# Reshaping a nanobody against ABC-three component system middle component 6

A binder at this site must cover greasy side chains on neighbouring helices while satisfying the charged and polar groups around them. The target is ABC-three component system middle component 6 from Bacillota, possibly a single domain of it, and the binder is a nanobody. All structures and binding outcomes here are predicted, and none is measured.

Target sequence: MIINIDREPKYSLYYIGGIILELLNKNHKISIENLYKNVKVMIDENLHIDFLYYSLDWLYILSLIKVNENKVMLC

Starting nanobody: QVQLVESGGGLVQAGGSLRLSCAASGFTFSPSLAAWYRQAPGKEREWVAAILRGSSYKKYADSVKGRFTISRDNAKNTVYLQMNSLKPEDTAVYYCYVFKDDDYWGQGTQVTVSA

Computed backbone of the complex, before any changes:
């Protein structure tokens, strides 16, 4: 018996990460609240906030962003 | 002072085309996100299309996909909405929106599509 667990990702963390970087580009810093609002405009109104946090964590590990007091900025 | 000025609205027959422009001034750099919203009489304002500064990231509402194209010219700090195959239900006031450090809205431009 074969269980089919084919699940195509609806959202790529790389695509979301790219949007985050574009939003931050030429900006001083953006609150997580404003970042989430604008990422949802570009992705999906119903995007779960966990996808934002996963993408932010990934960008942070790559040393592309830093986070202080709920503000996000490019390194 | 930040200023958004929409233009290009007007009266057009169904099946026709219009091109809206939104000229943004008062920003040091082009806004990160720009979008078009619209509001028909007696209805809530609805999102139509959005574009990031990089222009590789564009998104459209399902109701306008294939008919509308959003674009921008970062050198002129201007955002465009090309509206083709217009329908009477596209009749609305169209608003330019940009995000940089905060939300900024234009005054709106009327688009009327007659049957």
């Amino acid at each position: 018996m074969i269980i089919n667990i084919d699940r195509e990702p609806k959202y790529s963390l790389y695509y979301i990460g790219g949007i985050i970087l574009e939003l931050l580009n030429k900006n001083h810093k953006i609150s997580i609240e404003n970042l989430y609002k604008n990422v949802k405009v570009m992705i999906d109104e119903n995007l779960h906030i966990d996808f934002l946090y996963y993408s932010l964590d990934w960008l942070y590990i790559l040393s592309l962003i830093k986070v202080n007091e709920n503000k996000v900025m490019l390194c | 002072q930040v200023q958004l000025v929409e233009s290009g609205g007007g009266l057009v027959q169904a099946g026709g085309s219009l091109r809206l422009s939104c000229a943004a001034s008062g920003f040091t750099f082009s806004p990160s996100l720009a979008a078009w919203y619209r509001q028909a009489p007696g209805k809530e304002r609805e999102w139509v299309a959005a574009i990031l500064r990089g222009s590789s990231y564009k998104k459209y509402a399902d109701s306008v996909k294939g008919r509308f194209t959003i674009s921008r010219d970062n050198a002129k700090n201007t955002v465009y909405l090309q509206m083709n195959s217009l329908k009477p239900e596209d009749t609305a006031v169209y608003y330019c929106y940009v995000f940089k450090d905060d939300d900024y809205w234009g005054q709106g431009t009327q688009v009327t599509v007659s049957a």

Numbering runs sequentially along each chain, without an antibody scheme. Replacements are always in the nanobody, whose binding loops are CDR1, CDR2 and CDR3. Each mutant is made from, and compared with, the working design: the best so far.

## F29->Y/S32->H/K59->V

Problem: How would you characterise the predicted impact of these replacements on the bound state?

Solution: It is predicted to be destabilised, and no reliable pose emerges. In CDR1, F29 rests on target K26, while S32 touches target L23 and hydrogen-bonds to its backbone and to target N27. In CDR2, K59 meets target M42 and bonds to the backbone of target I43. Histidine may crowd its position, and valine cannot make lysine's bond, but their effects cannot be separated.

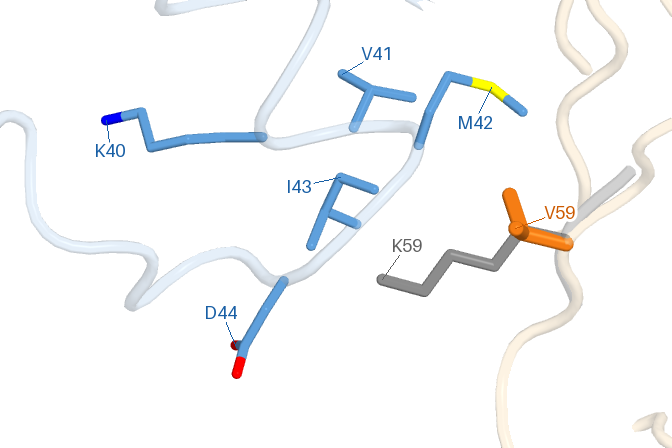
K59->V overlaid on the earlier pose near target V41, M42 and I43, with the old side chain gray, the new orange and target residues blue. Only one of the repeated predictions is pictured each time, with dashes for its possible hydrogen bonds; the text counts only contacts that most of the models share.

## G54->S/Y57->R/K100->Q

Problem: Can you tell me how predicted binding shifts, if at all, with this mutant?

Solution: It hardly shifts in the prediction. S54 adds a hydrogen bond to target E22. However, the Y57 ring covers target Y15, G18, I19 and E22, whereas arginine keeps only I19. In CDR3, Q100 loses lysine's bonds to target N27 and the K26 backbone, and some packing elsewhere slips. Gains and losses may cancel.

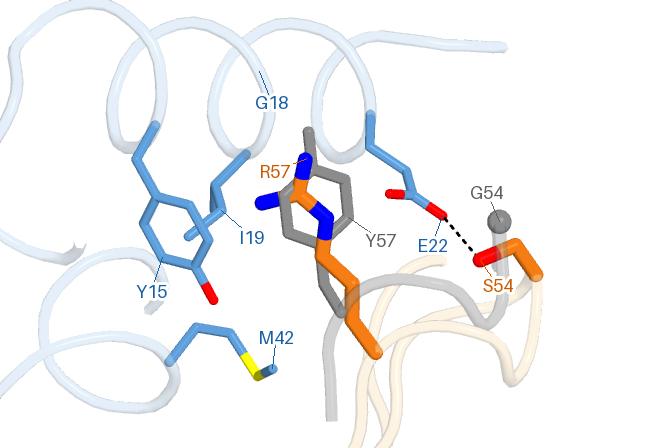
Y57->R and G54->S beside target Y15, G18, I19 and E22.

## S32->T/L52->E/F99->Y

Problem: How would modelled binding shift if the nanobody took on these replacements?

Solution: It would likely weaken, with no dependable pose. L52 in CDR2 lies against target I19, E22, L23 and M42, so glutamate would put a charge among greasy groups and beside another acid. That is a plausible cause, although threonine also adds bulk at 32, and tyrosine adds a hydroxyl where F99 meets target I30, N34 and N38.

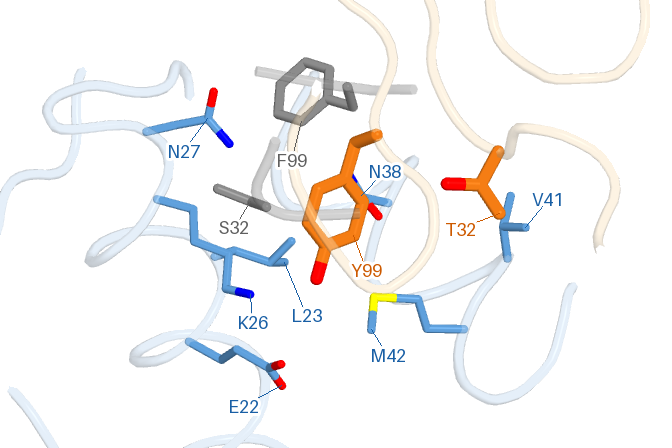
F99->Y and S32->T with target L23, N27 and N38.

## S32->A/K100->Q

Problem: Weaker or stronger in prediction: the nanobody with this pair?

Solution: Predicted stronger, and it becomes the working design. A32 gives up serine's hydrogen bonds but stays against target L23, a natural partner for a methyl group. Q100 bonds to the backbone of target K26 and uses its own backbone to bond to target N27. Removing a positive charge near K26 may also help, but neither replacement earns the credit alone.

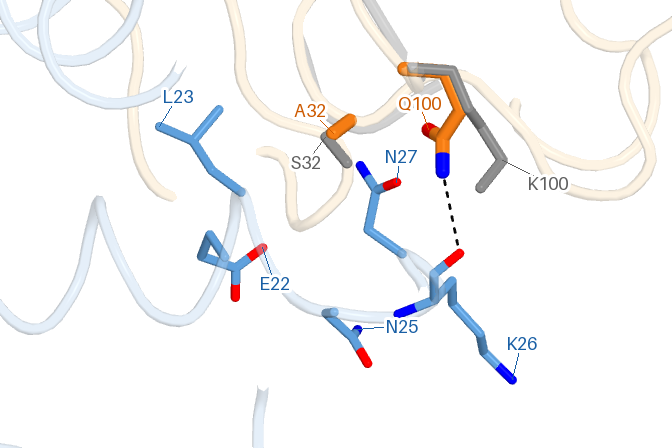
S32->A and K100->Q beside target L23, K26 and N27.

## F29->V/G54->P

Problem: What is the predicted impact of this pair on the bound state?

Solution: It is predicted to be greatly destabilised, with no trustworthy pose. Valine shortens the side chain resting on target K26. G54 now only grazes target E22, but proline restricts the backbone and removes its NH, which could distort CDR2.

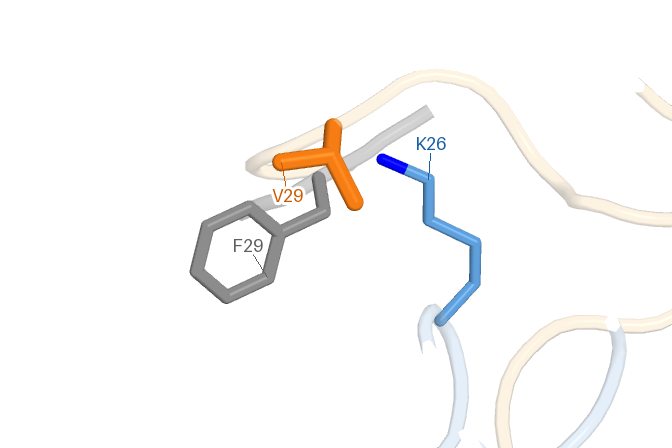
F29->V beside target K26.

## F29->V

Problem: How does predicted binding shift, if at all, with this replacement alone?

Solution: The prediction is essentially unchanged, so the working design keeps F29. Valine still reaches target K26, although L33 loses contact with target N38 and R53 stops packing against K26. The ring appears dispensable, which points to proline as the preceding mutant's problem.

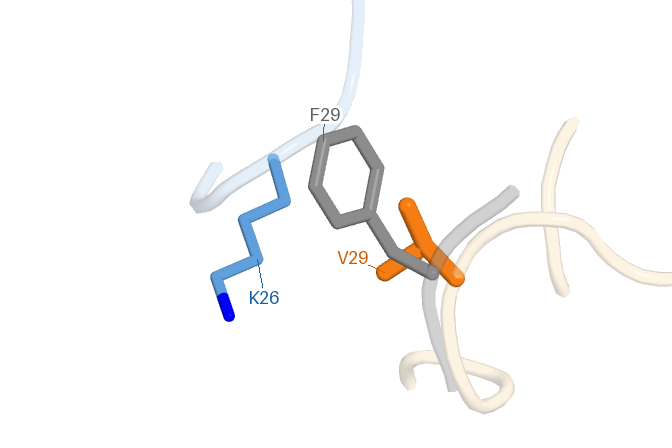
The single replacement F29->V with target K26.

## G54->S/S55->G/K58->I

Problem: How would modelled binding shift with these CDR2 replacements?

Solution: It would probably strengthen, and all three are carried forward. Where glycine only brushes target E22, serine hydrogen-bonds to it, a hydroxyl being a good donor for a carboxylate. Position 55 has no lasting target contact either way, and 58 only skims target M42. The new bond is the visible gain, though the other replacements may help by shaping the loop.

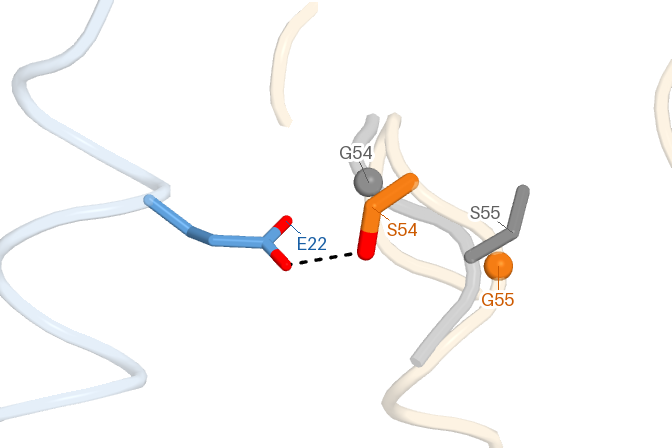
G54->S and S55->G near target E22.

## R53->Y/D101->E

Problem: Is the nanobody with this pair predicted to bind more weakly or more strongly?

Solution: More weakly in the model. Tyrosine preserves packing on target K26 but loses arginine's hydrogen bond to the backbone of target N25, and F29 also comes away from K26. E101 keeps aspartate's backbone bond to target N27. The contacts suggest position 53 as the cause, without isolating it.

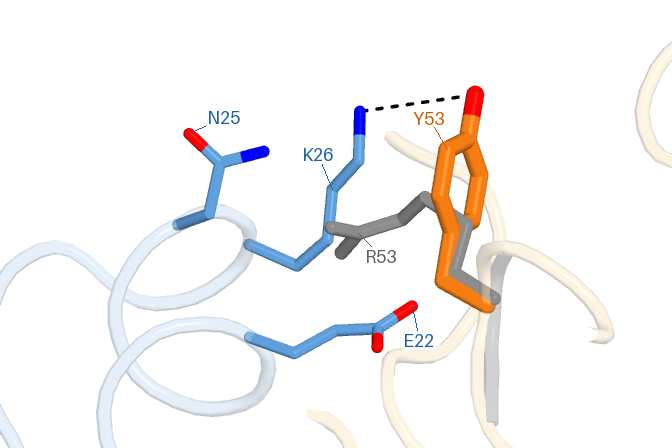
R53->Y beside target E22, N25 and K26.

## D103->T

Problem: How would you describe this replacement's predicted effect on the bound state?

Solution: It is predicted to be stabilised, and T103 joins the working design. At this CDR3 position, a salt bridge to target K37 becomes a neutral hydrogen bond. Exposed salt bridges often contribute little because water competes for both charges, but the contacts alone do not explain the gain.

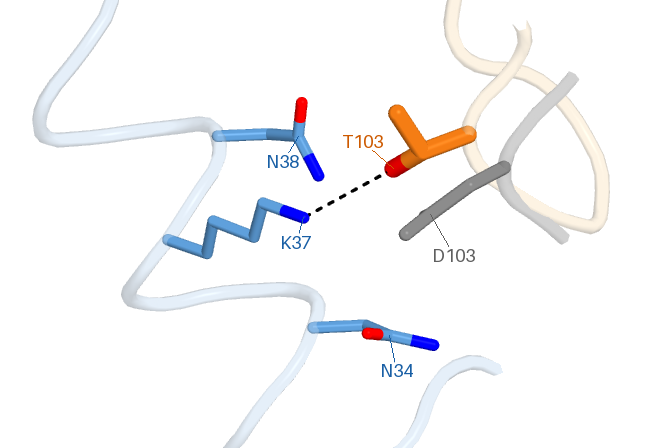
D103->T beside target N34, K37 and N38.

## F29->L/L33->F/Y57->F

Problem: Can you say how predicted binding shifts with this mutant?

Solution: It shifts sharply downward, and the model finds no reliable pose. L33 in CDR1 nestles among target L23, N38, V41 and M42, where a rigid ring may not fit. Position 29 already tolerates a smaller side chain, and F57 keeps a ring while losing a hydroxyl, so position 33 is the leading suspect.

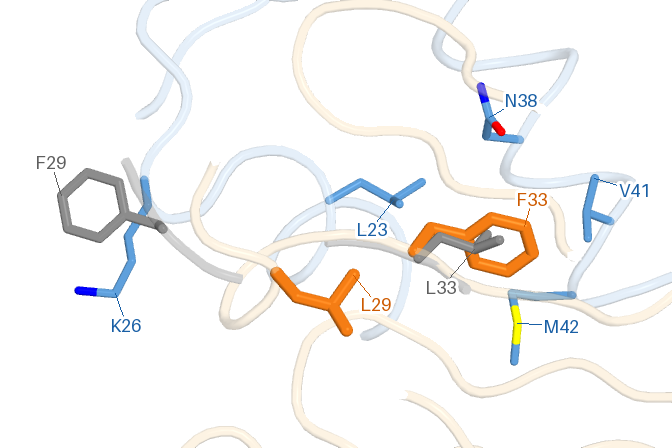
L33->F and F29->L overlaid on the earlier pose near target L23, K26, V41 and M42.

## T28->A/F29->V

Problem: How would modelled binding shift if CDR1 took on this pair?

Solution: It would probably stay about level, and neither replacement is kept. Position 28 makes no persistent target contact as threonine or alanine, and valine again takes over the ring's contact with target K26.

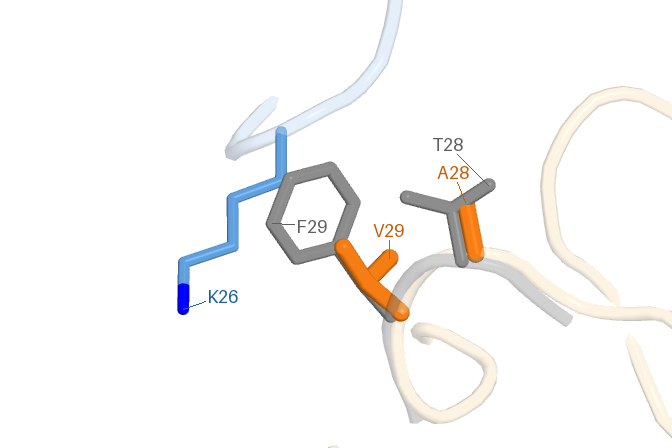
F29->V and T28->A near target K26.

## L33->Y/Q100->H

Problem: Weaker or stronger, by prediction: the nanobody with these replacements?

Solution: Predicted much weaker, without a credible pose. Tyrosine brings a ring and a hydroxyl to leucine's largely greasy niche by target L23, V41 and M42. Histidine may also fail to reproduce glutamine's bonds to target N27 and the K26 backbone, so either could contribute.

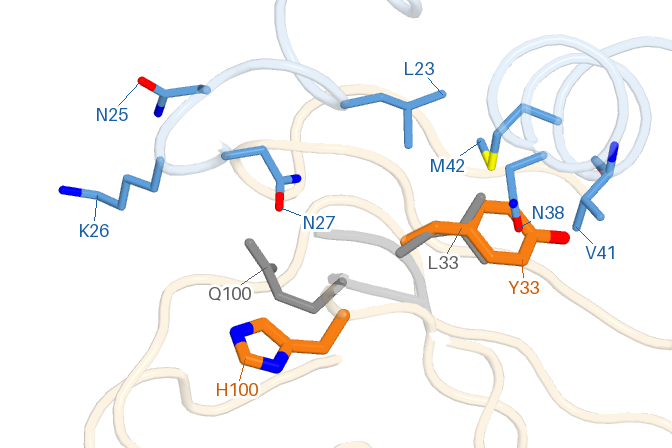
L33->Y and Q100->H overlaid on the earlier pose near target L23, K26, N27 and M42.

## F29->L/L33->W/Y57->W

Problem: What do these replacements do to the predicted bound state?

Solution: It is heavily destabilised in the prediction, with no settled pose. Tryptophan enlarges both the side chain between target L23 and M42 and the ring over target Y15 and I19, while leucine replaces the ring by target K26. Every aromatic mutant at 33 loses the pose, suggesting limited room, although each carries other replacements.

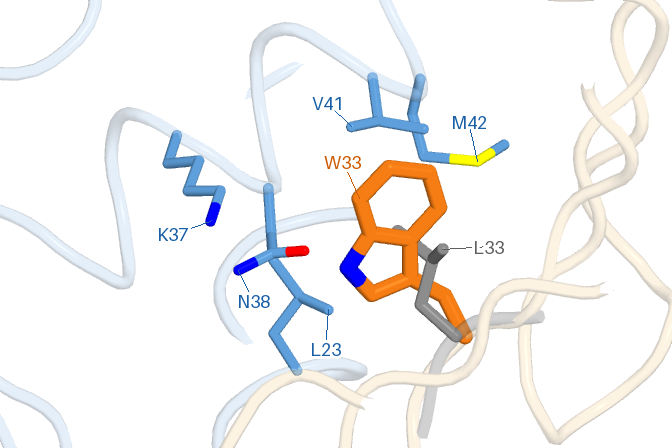
L33->W overlaid on the earlier pose among target L23, N38, V41 and M42.

## A32->S/A50->L/R53->Y

Problem: Which way, if any, does predicted binding move with this mutant?

Solution: Predicted binding falls steeply, and no convincing pose remains. A50 in CDR2 already touches target M42, so leucine may collide with it. Tyrosine again removes the arginine that bonds to the target N25 backbone, and serine restores a polar group beside target L23. Both of those occur in mutants or designs that keep a pose, which casts suspicion on L50.

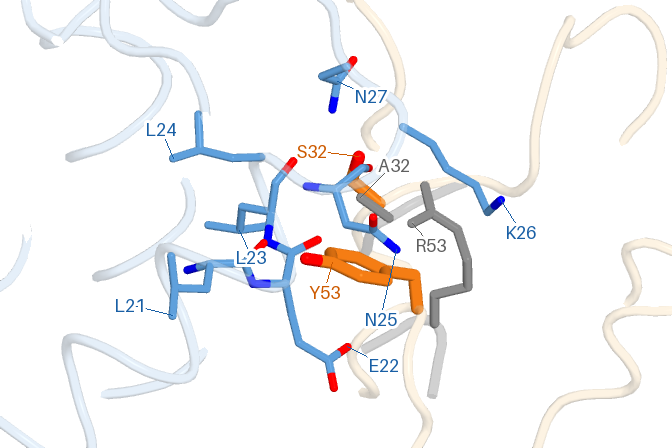
R53->Y and A32->S overlaid on the earlier pose near target L23, N25, K26 and N27.

## T28->A/F29->V/D101->G

Problem: How would modelled binding shift with this combination?

Solution: It would probably strengthen, and all three enter the working design. The CDR1 pair alone makes little difference, which points to G101. In the working design D101 only grazes target N27 and N34, whereas glycine makes a backbone hydrogen bond to N27. Its flexibility may let CDR3 settle more comfortably, even though F99 loses contact with target N34.

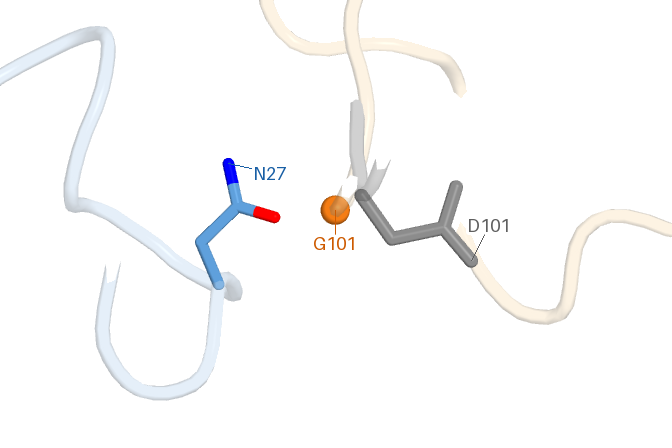
D101->G beside target N27.

## A50->F/R53->K/T103->D

Problem: Weaker or stronger in the model: the nanobody with these replacements?

Solution: Predicted far weaker, with no dependable pose. Phenylalanine, like leucine, may overfill alanine's space against target M42. Lysine keeps arginine's charge but may miss the target N25 backbone. T103, which now rests against target K37, reverts to the less favoured aspartate. All three could contribute.

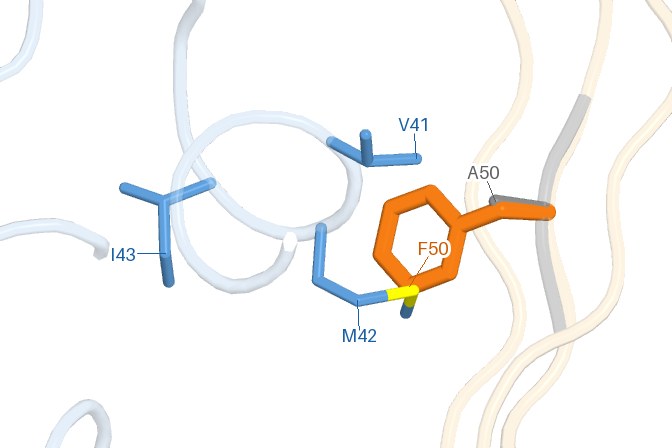
A50->F overlaid on the earlier pose near target V41, M42 and I43.

## L33->I/S54->G/Q100->I

Problem: How would you characterise this mutant's predicted effect on the bound state?

Solution: It is predicted to be greatly destabilised, although a pose survives. I33 touches the same target residues as leucine. G54 loses the hydrogen bond to target E22, and I100 cannot make glutamine's side-chain bonds, leaving only a glancing contact with target N27. The lost polar contacts are the likelier explanation, though isoleucine's different branching at 33 may also matter.

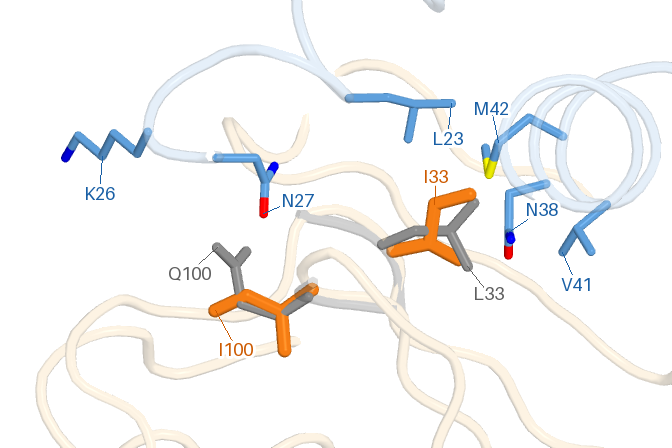
L33->I and Q100->I with target L23, K26, N27 and M42.

## The final design

The best design overall carries T28->A/F29->V/S32->A/G54->S/S55->G/K58->I/K100->Q/D101->G/D103->T. It has a confidently modelled interface and is predicted to bind far better than the starting nanobody.

Final sequence: QVQLVESGGGLVQAGGSLRLSCAASGFAVSPALAAWYRQAPGKEREWVAAILRSGSYIKYADSVKGRFTISRDNAKNTVYLQMNSLKPEDTAVYYCYVFQGDTYWGQGTQVTVSA

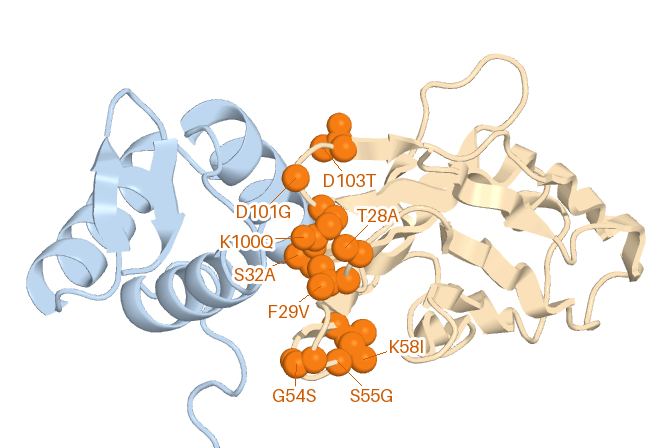
The final complex, with the target pale blue, the nanobody pale orange and side chains that differ from the start as orange spheres.

## What this target wants

The predictions favour a close, nonpolar fit over target I19, L23, V41 and M42. The nanobody supplies small alanines at 32 and 50, leucines at 33 and 52, and rings at 57 and 99, which reach target Y15 and I30 respectively. Position 29 accepts either valine or phenylalanine against target K26.

Around that core, the favoured designs place hydrogen bonds: S54 to target E22, R53 to the target N25 backbone, Q100 to target N27 and the K26 backbone, and the G101 backbone to target N27. K59 bonds to the target I43 backbone and Y97 to target N38. Beside target K37, threonine at 103 is preferred to aspartate.

The predictions argue against rings at 33, bulk at 50, an acid at 52, proline at 54, and stripping the hydrogen-bonding side chains from 53, 54 and 100. Most of these warnings are inferred from mutants with several replacements, so they are less certain than the preference at 103, which is tested alone.